The target was a response regulator receiver domain protein from Rhodobacterales.

Target sequence: MRILYLEDEAIIAMETVETLRDMGFEQIDMAYSLPAAEKFVAEALPDIALLDVNLSHGRTSFELGSRLLGEGVPVVFATGYASSSLPADPRATVIEKPVTPAALERALNSAACASEG

Starting minibinder sequence: SLRRLLIAERRARRMIEFVGWLIDLYLSGRFFDEFFDPAEVAEGADEGESEEARARRKADEKFFRMLQQFLAYAARLVREAREERRRYRRQQ

Modelled complex:
């Protein structure tokens, strides 16, 4: 199973990648920037995506997430904002930062199940 | 416990490997490709600076800032792993 992970804070990304490896993900496309994430997607659609919402310079991952959802890819958004301030996309799973391993596992499982229905 | 020791050592080892990868990217000229964000290049233009020179300057600044942060973090993880090893030995 291939997961796309987008996070521009590299230390946070390293810790999350270790959690993903502990969960059994063997193919992790780690993108430290939105252009890098776009490049991974252009090469091949991931099976699931974990996208940090708030990126450098006021940019967000919402457009990328919406495109992936439209392609049938399950998406988990990680955010520091209250969930009520996010765009309403019922196909997306949202998790608040700081992300614990247990919460991450639940969110990824929930997103994967939602896409099957 | 042994579990805590093994986790601490793995984290330190993986961070050291990451720092090495980051240095390899920089030395091979590929750091910009992995960490490029056009919003960062568009900001903070100096007068008389070409777009190429600005991008190179921004990439260098970002690399050395990241390197400094990650070396400090790696050192902390190594110290924590040594602390866990000392605790484990005392429990034996």
């Amino acid at each position: 199973m291939r997961i796309l992970y987008l996070e521009d804070e590299a230390i946070i990304a390293m810790e999350t990648v270790e959690t993903l490896r502990d969960m059994g993900f063997e193919q992790i496309d780690m993108a430290y920037s939105l252009p890098a994430a776009e490049k991974f997607v252009a090469e091949a659609l991931p099976d699931i995506a974990l996208l940090d919402v708030n990126l450098s310079h006021g940019r967000t991952s919402f457009e990328l997430g919406s495109r992936l959802l439209g392609e049938g890819v399950p998406v988990v958004f990680a955010t520091g904002y209250a969930s009520s301030s996010l765009p309403a996309d019922p196909r997306a799973t949202v998790i608040e930062k700081p992300v614990t391993p247990a919460a991450l596992e639940r969110a990824l499982n929930s997103a994967a199940c939602a896409s099957e229905g | 416990s042994l579990r805590r020791l093994l986790i601490a050592e793995r984290r330190a080892r993986r961070m050291i490997e990451f720092v090495g990868w980051l240095i390899d990217l920089y030395l091979s000229g590929r750091f910009f490709d992995e960490f490029f964000d056009p919003a960062e290049v568009a900001e903070g233009a100096d007068e008389g600076e070409s777009e190429e020179a600005r991008a190179r300057r921004k990439a260098d600044e970002k690399f050395f800032r990241m390197l400094q942060q990650f070396l400090a973090y790696a050192a902390r993880l190594v110290r924590e792993a040594r602390e866990e090893r000392r605790r484990y030995r005392r429990q034996q």

All structures and binding outcomes described here were predicted by computation, and none was measured.

## Mutant 1: Phe18 and Ala39

With the starting design as the reference, binder phenylalanine 18 was changed to leucine and alanine 39 to glycine. Phe18, in helix 1, had rested against target Met14 and Tyr32, while Ala39, in a loop, had grazed target His57 and Arg59.

The mutant showed essentially unchanged predicted binding and was not kept. Leu18 retained Met14 but lost Tyr32, and Gly39 remained marginal. New contacts may have compensated: binder Glu34 made a backbone hydrogen bond to target Ser33, and binder Tyr73 reached Met14.

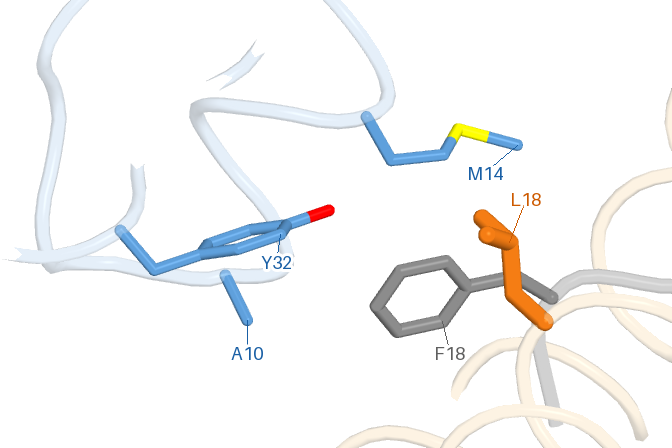
Phenylalanine 18 to leucine, with the old side chain in gray, the new one in orange, and target Ala10, Met14 and Tyr32 in blue. Throughout, dashed lines are the polar contacts of just the one model drawn; only those that persist from model to model count as bonds in the text.

## Mutant 2: Arg10

Binder arginine 10, in helix 1, was changed to threonine. It had formed salt bridges with target Glu18 and Asp22.

In the modelled complex, this was an affinity-reducing mutation. The binder could not be placed reliably, but a short, neutral side chain was presumably a poor substitute for a long, positive one facing an acidic patch.

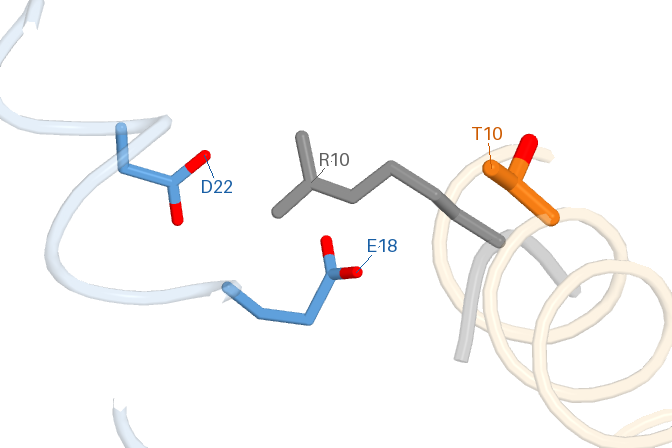
Arginine 10 to threonine, with target Glu18 and Asp22.

## Mutant 3: Phe35 and Glu40

Binder phenylalanine 35 and glutamate 40 were both changed to isoleucine. Phe35, in helix 2, had lain against target Tyr32, and Glu40, in the following loop, against target His57.

In short, the prediction was much worse binding. No dependable bound structure emerged. Loss of an aromatic partner for Tyr32 was a plausible cause, although this mutant did not separate the two mutations.

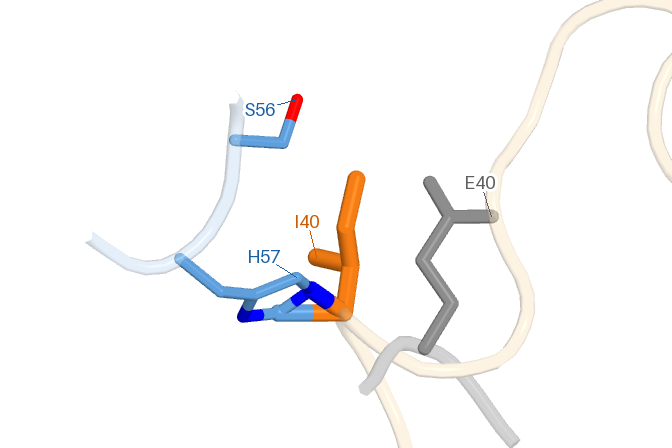
Glutamate 40 to isoleucine, with target Ser56 and His57.

## Mutant 4: Asp37 and Gln69

Binder aspartate 37 was changed to glutamine and glutamine 69 to tyrosine. Asp37, in the loop, had made a salt bridge with target Arg59, and Gln69, in helix 3, had brushed target Ile11.

From the predictions, this mutant seemed to bind far less strongly than the reference. Its position on the target was uncertain. Removing the loop's charge, adding a bulky ring near Ile11, or both could have been responsible.

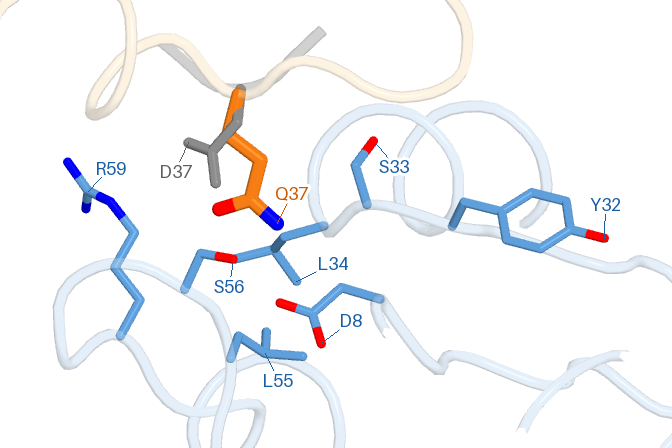
Aspartate 37 to glutamine, with target residues including Tyr32, Ser33 and Arg59.

## Mutant 5: Arg14 and Gly20

In binder helix 1, arginine 14 was changed to alanine and glycine 20 to proline. Arg14 had packed against target Glu18 and formed a salt bridge with it, while lying near the positive target Arg21. Gly20 had no consistent partner.

The model said the pair left the interface about as strong as before, so the reference stayed. Ala14 still touched Glu18, and Pro20 found no partner. Relief of repulsion from Arg21 may have offset the lost salt bridge. Proline usually strains a helix, but no net cost appeared here.

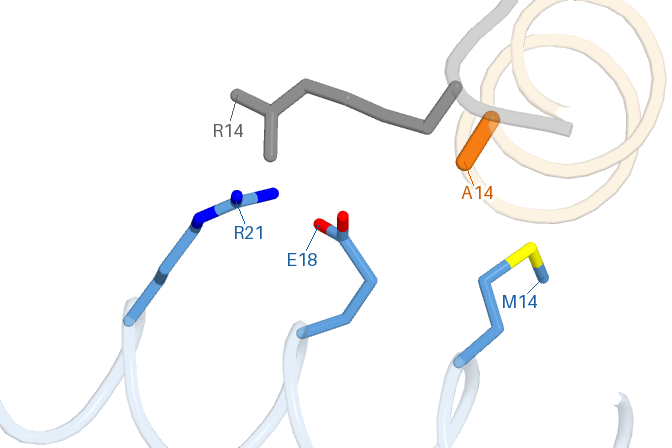
Arginine 14 to alanine, with target Met14, Glu18 and Arg21.

## Mutant 6: Ile7 and Met15

Again in binder helix 1, isoleucine 7 was changed to arginine and methionine 15 to alanine. Ile7 had made no lasting contact, whereas Met15 had leaned on target Met14.

The mutant showed greatly improved predicted binding and became the reference. Arg7 formed a salt bridge with target Asp22, while Ala15 scarcely reached Met14. Binder Arg11, Arg14 and Phe70 gained packing against target Glu18, Arg21 and Met14, respectively. The added charge probably suited the acidic patch, and the smaller alanine may have let the helix settle, but neither mutation was tested alone.

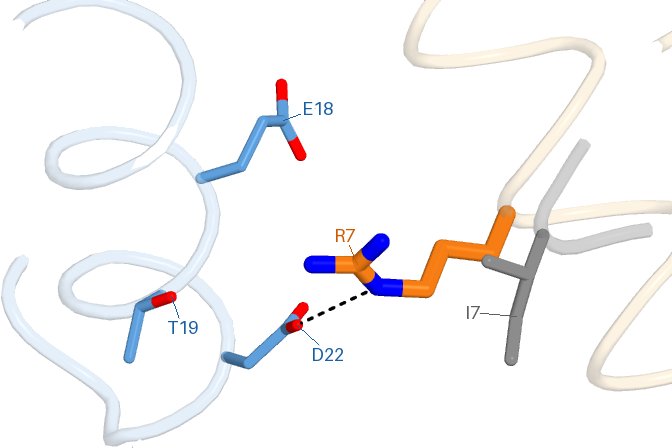
Isoleucine 7 to arginine, with target Glu18, Thr19 and Asp22.

## Mutant 7: Trp21 and Gln69

Binder tryptophan 21 was changed to glutamate and glutamine 69 to leucine. Trp21, in helix 1, had packed against target Tyr32, and Gln69 had lightly touched target Ile11.

For the complex, the pair was computed to be affinity-reducing. Glu21 held no stable contact, and Leu69 stayed as peripheral as the glutamine. The likelier cause was therefore the exchange of a broad aromatic surface beside Tyr32 for a carboxylate that prefers water.

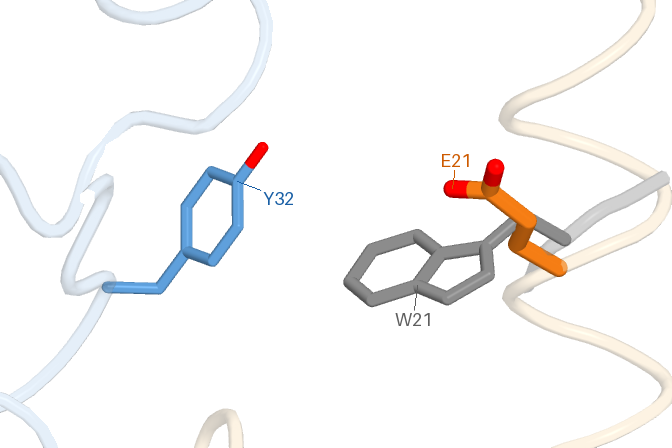
Tryptophan 21 to glutamate, with target Tyr32.

## Mutant 8: Phe35 and Phe36

Binder phenylalanine 35 was changed to leucine and phenylalanine 36 to glutamine. Phe35 had sat against target Tyr32, while Phe36, in the loop, had only skimmed target Ser33 and Pro35 in this reference.

The predicted result, briefly, was far worse binding. Leu35 still met Tyr32, but Gln36 had no persistent contact. Leucine may have replaced the flat ring imperfectly, and a polar residue at position 36 may have unsettled the loop.

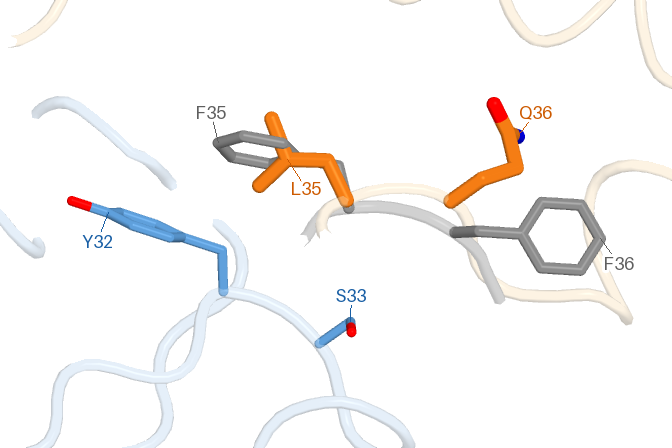
Phenylalanine 35 to leucine and phenylalanine 36 to glutamine, with target Tyr32 and Ser33.

## Mutant 9: Met66 and Phe70

In binder helix 3, methionine 66 was changed to isoleucine and phenylalanine 70 to alanine. Met66 had grazed target Ala10, and Phe70 had covered target Ala10, Ile11 and Met14.

As modelled, the mutant seemed to bind more strongly than the reference, and both mutations were carried forward. Ile66 just reached Ala10, and Ala70 just reached Ile11. Binder Arg10 lost its salt bridge to target Glu18, and binder Glu43 its hydrogen bond to target His57. These losses did not explain the improvement.

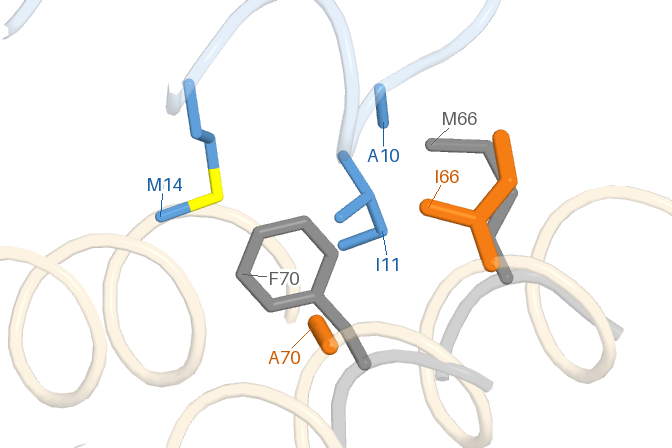
Phenylalanine 70 to alanine and methionine 66 to isoleucine, with target Ala10, Ile11 and Met14.

## Mutant 10: Glu40

Binder glutamate 40, which had rested on target His57, was changed to leucine.

According to the model, interface strength stayed about the same, and the mutation was not kept. Leu40 had no regular partner and binder Asp37 lost its salt bridge to target Arg59, while binder Phe36 gained packing against target Pro35. Either the lost contacts were worth little here or the new packing made up for them.

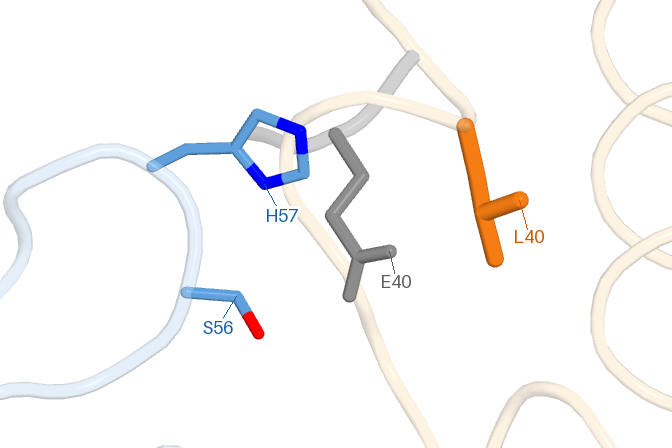
Glutamate 40 to leucine, with target Ser56 and His57.

## Mutant 11: Phe36

Binder phenylalanine 36 was changed to methionine. This loop residue had made only glancing contact with target Ser33 and Pro35.

The mutant showed improved computed binding and became the reference. Met36 touched the same residues just as lightly, but binder Glu40 now packed against target Ser56, and binder Arg76 formed a salt bridge with target Glu15. The benefit was probably indirect, with a flexible but still hydrophobic side chain letting the binder sit differently.

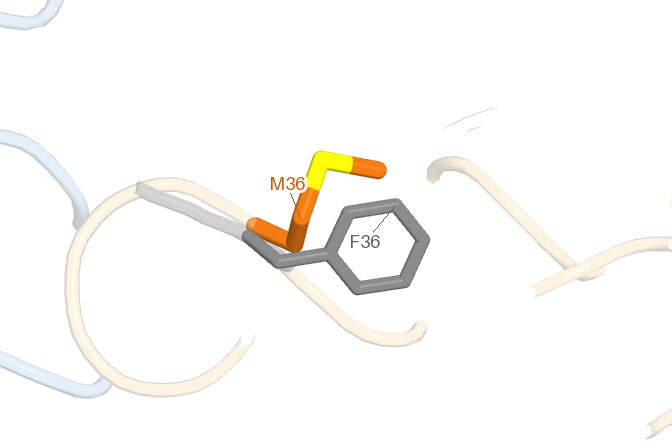
Phenylalanine 36 to methionine, with no target residue near enough to be drawn.

## Mutant 12: Glu34 and Phe35

In binder helix 2, glutamate 34 was changed to tyrosine and phenylalanine 35 to asparagine. In this reference, Glu34 had made a backbone hydrogen bond to target Ser33, and Phe35 had pressed against target Tyr32.

The pair was predicted to be a strongly affinity-reducing change. No trustworthy arrangement of the complex resulted. A backbone bond needs no particular side chain, so the small, polar Asn35 was the more obvious suspect, though Tyr34 could have contributed.

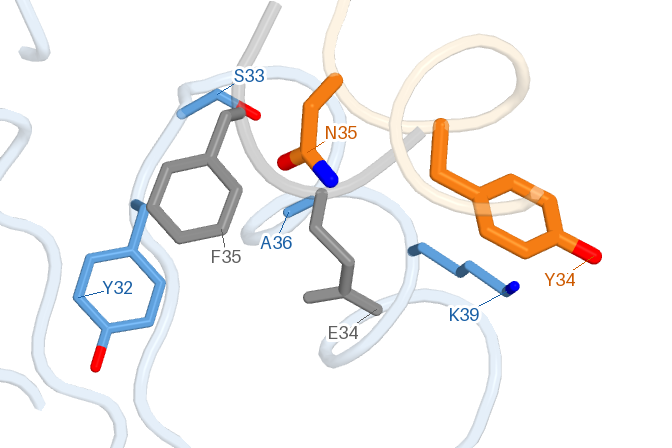
Glutamate 34 to tyrosine and phenylalanine 35 to asparagine, overlaid on the earlier design's pose, with target Tyr32, Ser33, Ala36 and Lys39.

## Mutant 13: Phe35 and Glu40

Binder phenylalanine 35 was changed to proline and glutamate 40 to threonine. Phe35 had contacted target Tyr32, and Glu40 had lain along target Ser56 and His57.

The short version of the prediction was much weaker binding. The mutant could not be docked with confidence. Proline removed the aromatic ring and may also have distorted helix 2, while the threonine's share remained unknown.

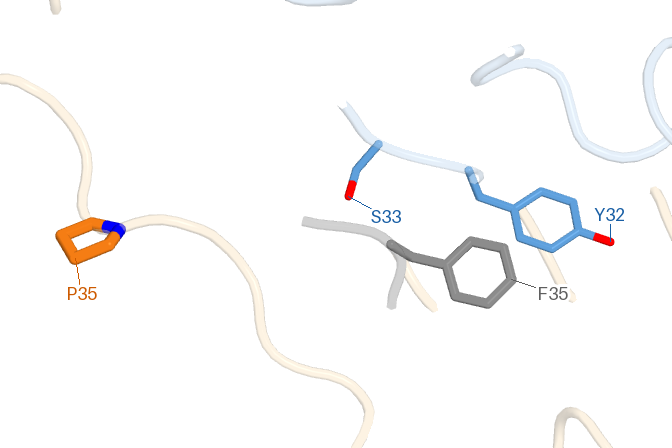
Phenylalanine 35 to proline, overlaid on the earlier design's pose, with target Tyr32 and Ser33.

## Mutant 14: Glu40

Binder glutamate 40, which had packed against target Ser56 and His57, was changed to glutamine.

In the calculations, the mutant seemed to bind about as strongly as the reference, which was retained. Gln40 hydrogen-bonded to Ser56 and stayed against His57. Because glutamine has nearly the same shape as glutamate, this suggested that the negative charge was dispensable.

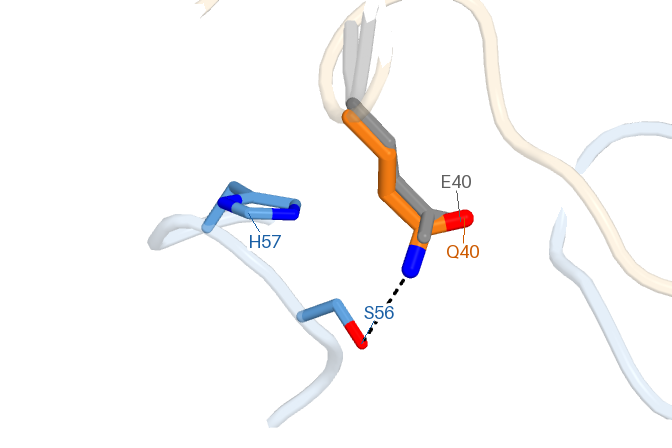
Glutamate 40 to glutamine, with target Ser56 and His57.

## Mutant 15: Phe35

Binder phenylalanine 35, the helix 2 partner of target Tyr32, was changed to glutamine.

The model said this greatly weakened the interface, and it offered no reliable binding geometry. With no second mutation involved, the loss belonged to position 35. A polar amide apparently could not replace a hydrophobic ring against the tyrosine.

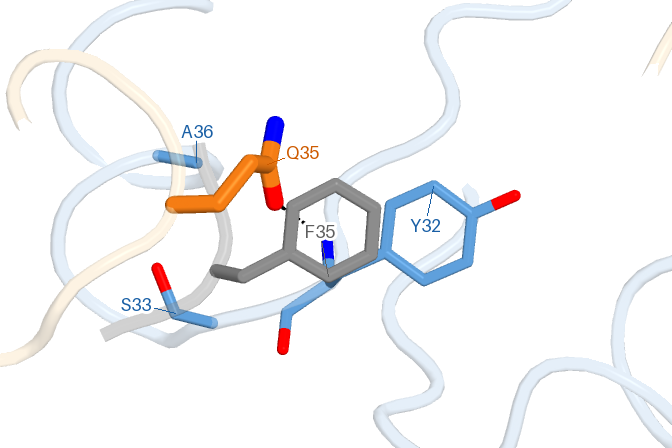
Phenylalanine 35 to glutamine, with target Tyr32, Ser33 and Ala36.

## Mutant 16: Phe35

Binder phenylalanine 35 was changed to leucine, this time alone. The ring had packed against target Tyr32.

The mutant showed reduced predicted binding, though the drop was smaller than with glutamine. Leu35 kept the Tyr32 contact, but binder Glu34 lost its backbone hydrogen bond to target Ser33. Hydrophobicity seemed to do part of the job, with the ring's shape perhaps also positioning the neighboring backbone.

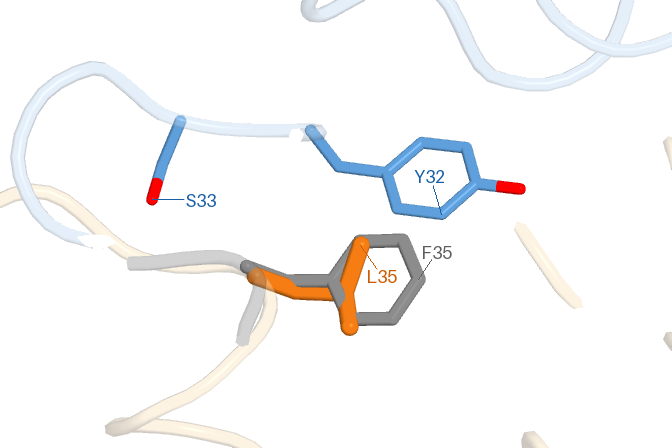
Phenylalanine 35 to leucine, with target Tyr32 and Ser33.

## Mutant 17: Asp37 and Glu40

In the binder loop, aspartate 37 was changed to leucine and glutamate 40 to lysine. Asp37 had packed against target Pro35 and Arg59, forming a salt bridge with the latter, and Glu40 had touched target Ser56 and His57.

For the modelled complex, this was a sharply affinity-reducing change. Leu37 kept only Pro35, Lys40 had no stable partner, and binder Arg76 lost its salt bridge to target Glu15. Mutant 10 had tolerated losing the Arg59 bridge, so the broader shift toward positive charge near that arginine may have mattered more.

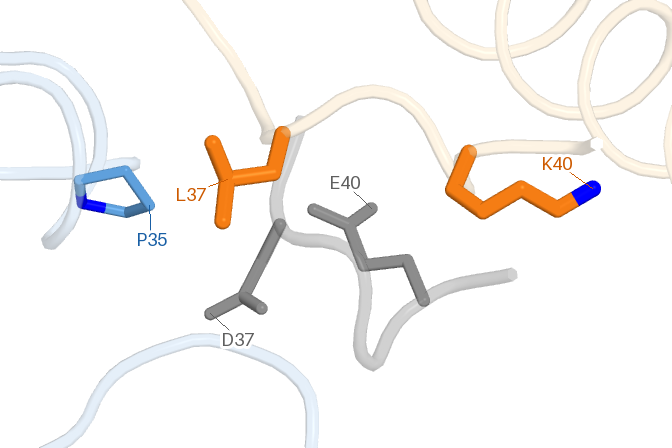
Aspartate 37 to leucine and glutamate 40 to lysine, with the old binder overlaid on the new pose and target Pro35 drawn.

## What the predictions favored

The best design was mutant 11, predicted to bind far better than the start. It carried isoleucine 7 to arginine, methionine 15 to alanine, phenylalanine 36 to methionine, methionine 66 to isoleucine and phenylalanine 70 to alanine.

Final sequence: SLRRLLRAERRARRAIEFVGWLIDLYLSGRFFDEFMDPAEVAEGADEGESEEARARRKADEKFFRILQQALAYAARLVREAREERRRYRRQQ

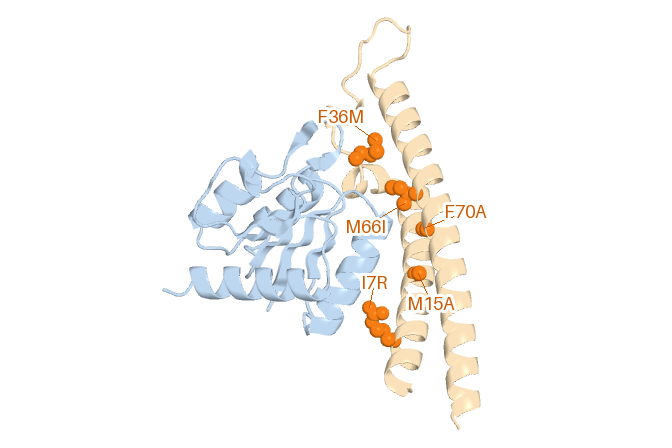
The final complex, with the target in pale blue, the binder in pale orange and the side chains that differ from the start as orange spheres.

The final interface was modelled with confidence, and the predictions most clearly favored aromatic side chains around target Tyr32. Every mutant that replaced binder Phe35 fared worse. Binder Trp21 also appeared useful, whereas Phe18 tolerated leucine, though both were tested only in double mutants.

Along the target's acidic helix, the predictions favored arginines. Binder Arg7 and Arg10 paired with target Asp22, and binder Arg11 and Arg76 with target Glu15. Binder Arg14, between target Glu18 and Arg21, seemed replaceable. Nearby, binder Tyr73 covered target Ile11 and Met14 and hydrogen-bonded to Glu15, while alanine sufficed at binder positions 15 and 70.

In the binder loop, the predictions favored methionine at position 36 and, less certainly, aspartate at 37 facing target Arg59, while position 40 accepted glutamine or leucine. They argued against making this loop more positive, removing Arg10 and, above all, putting polar residues or proline in place of the rings that met target Tyr32.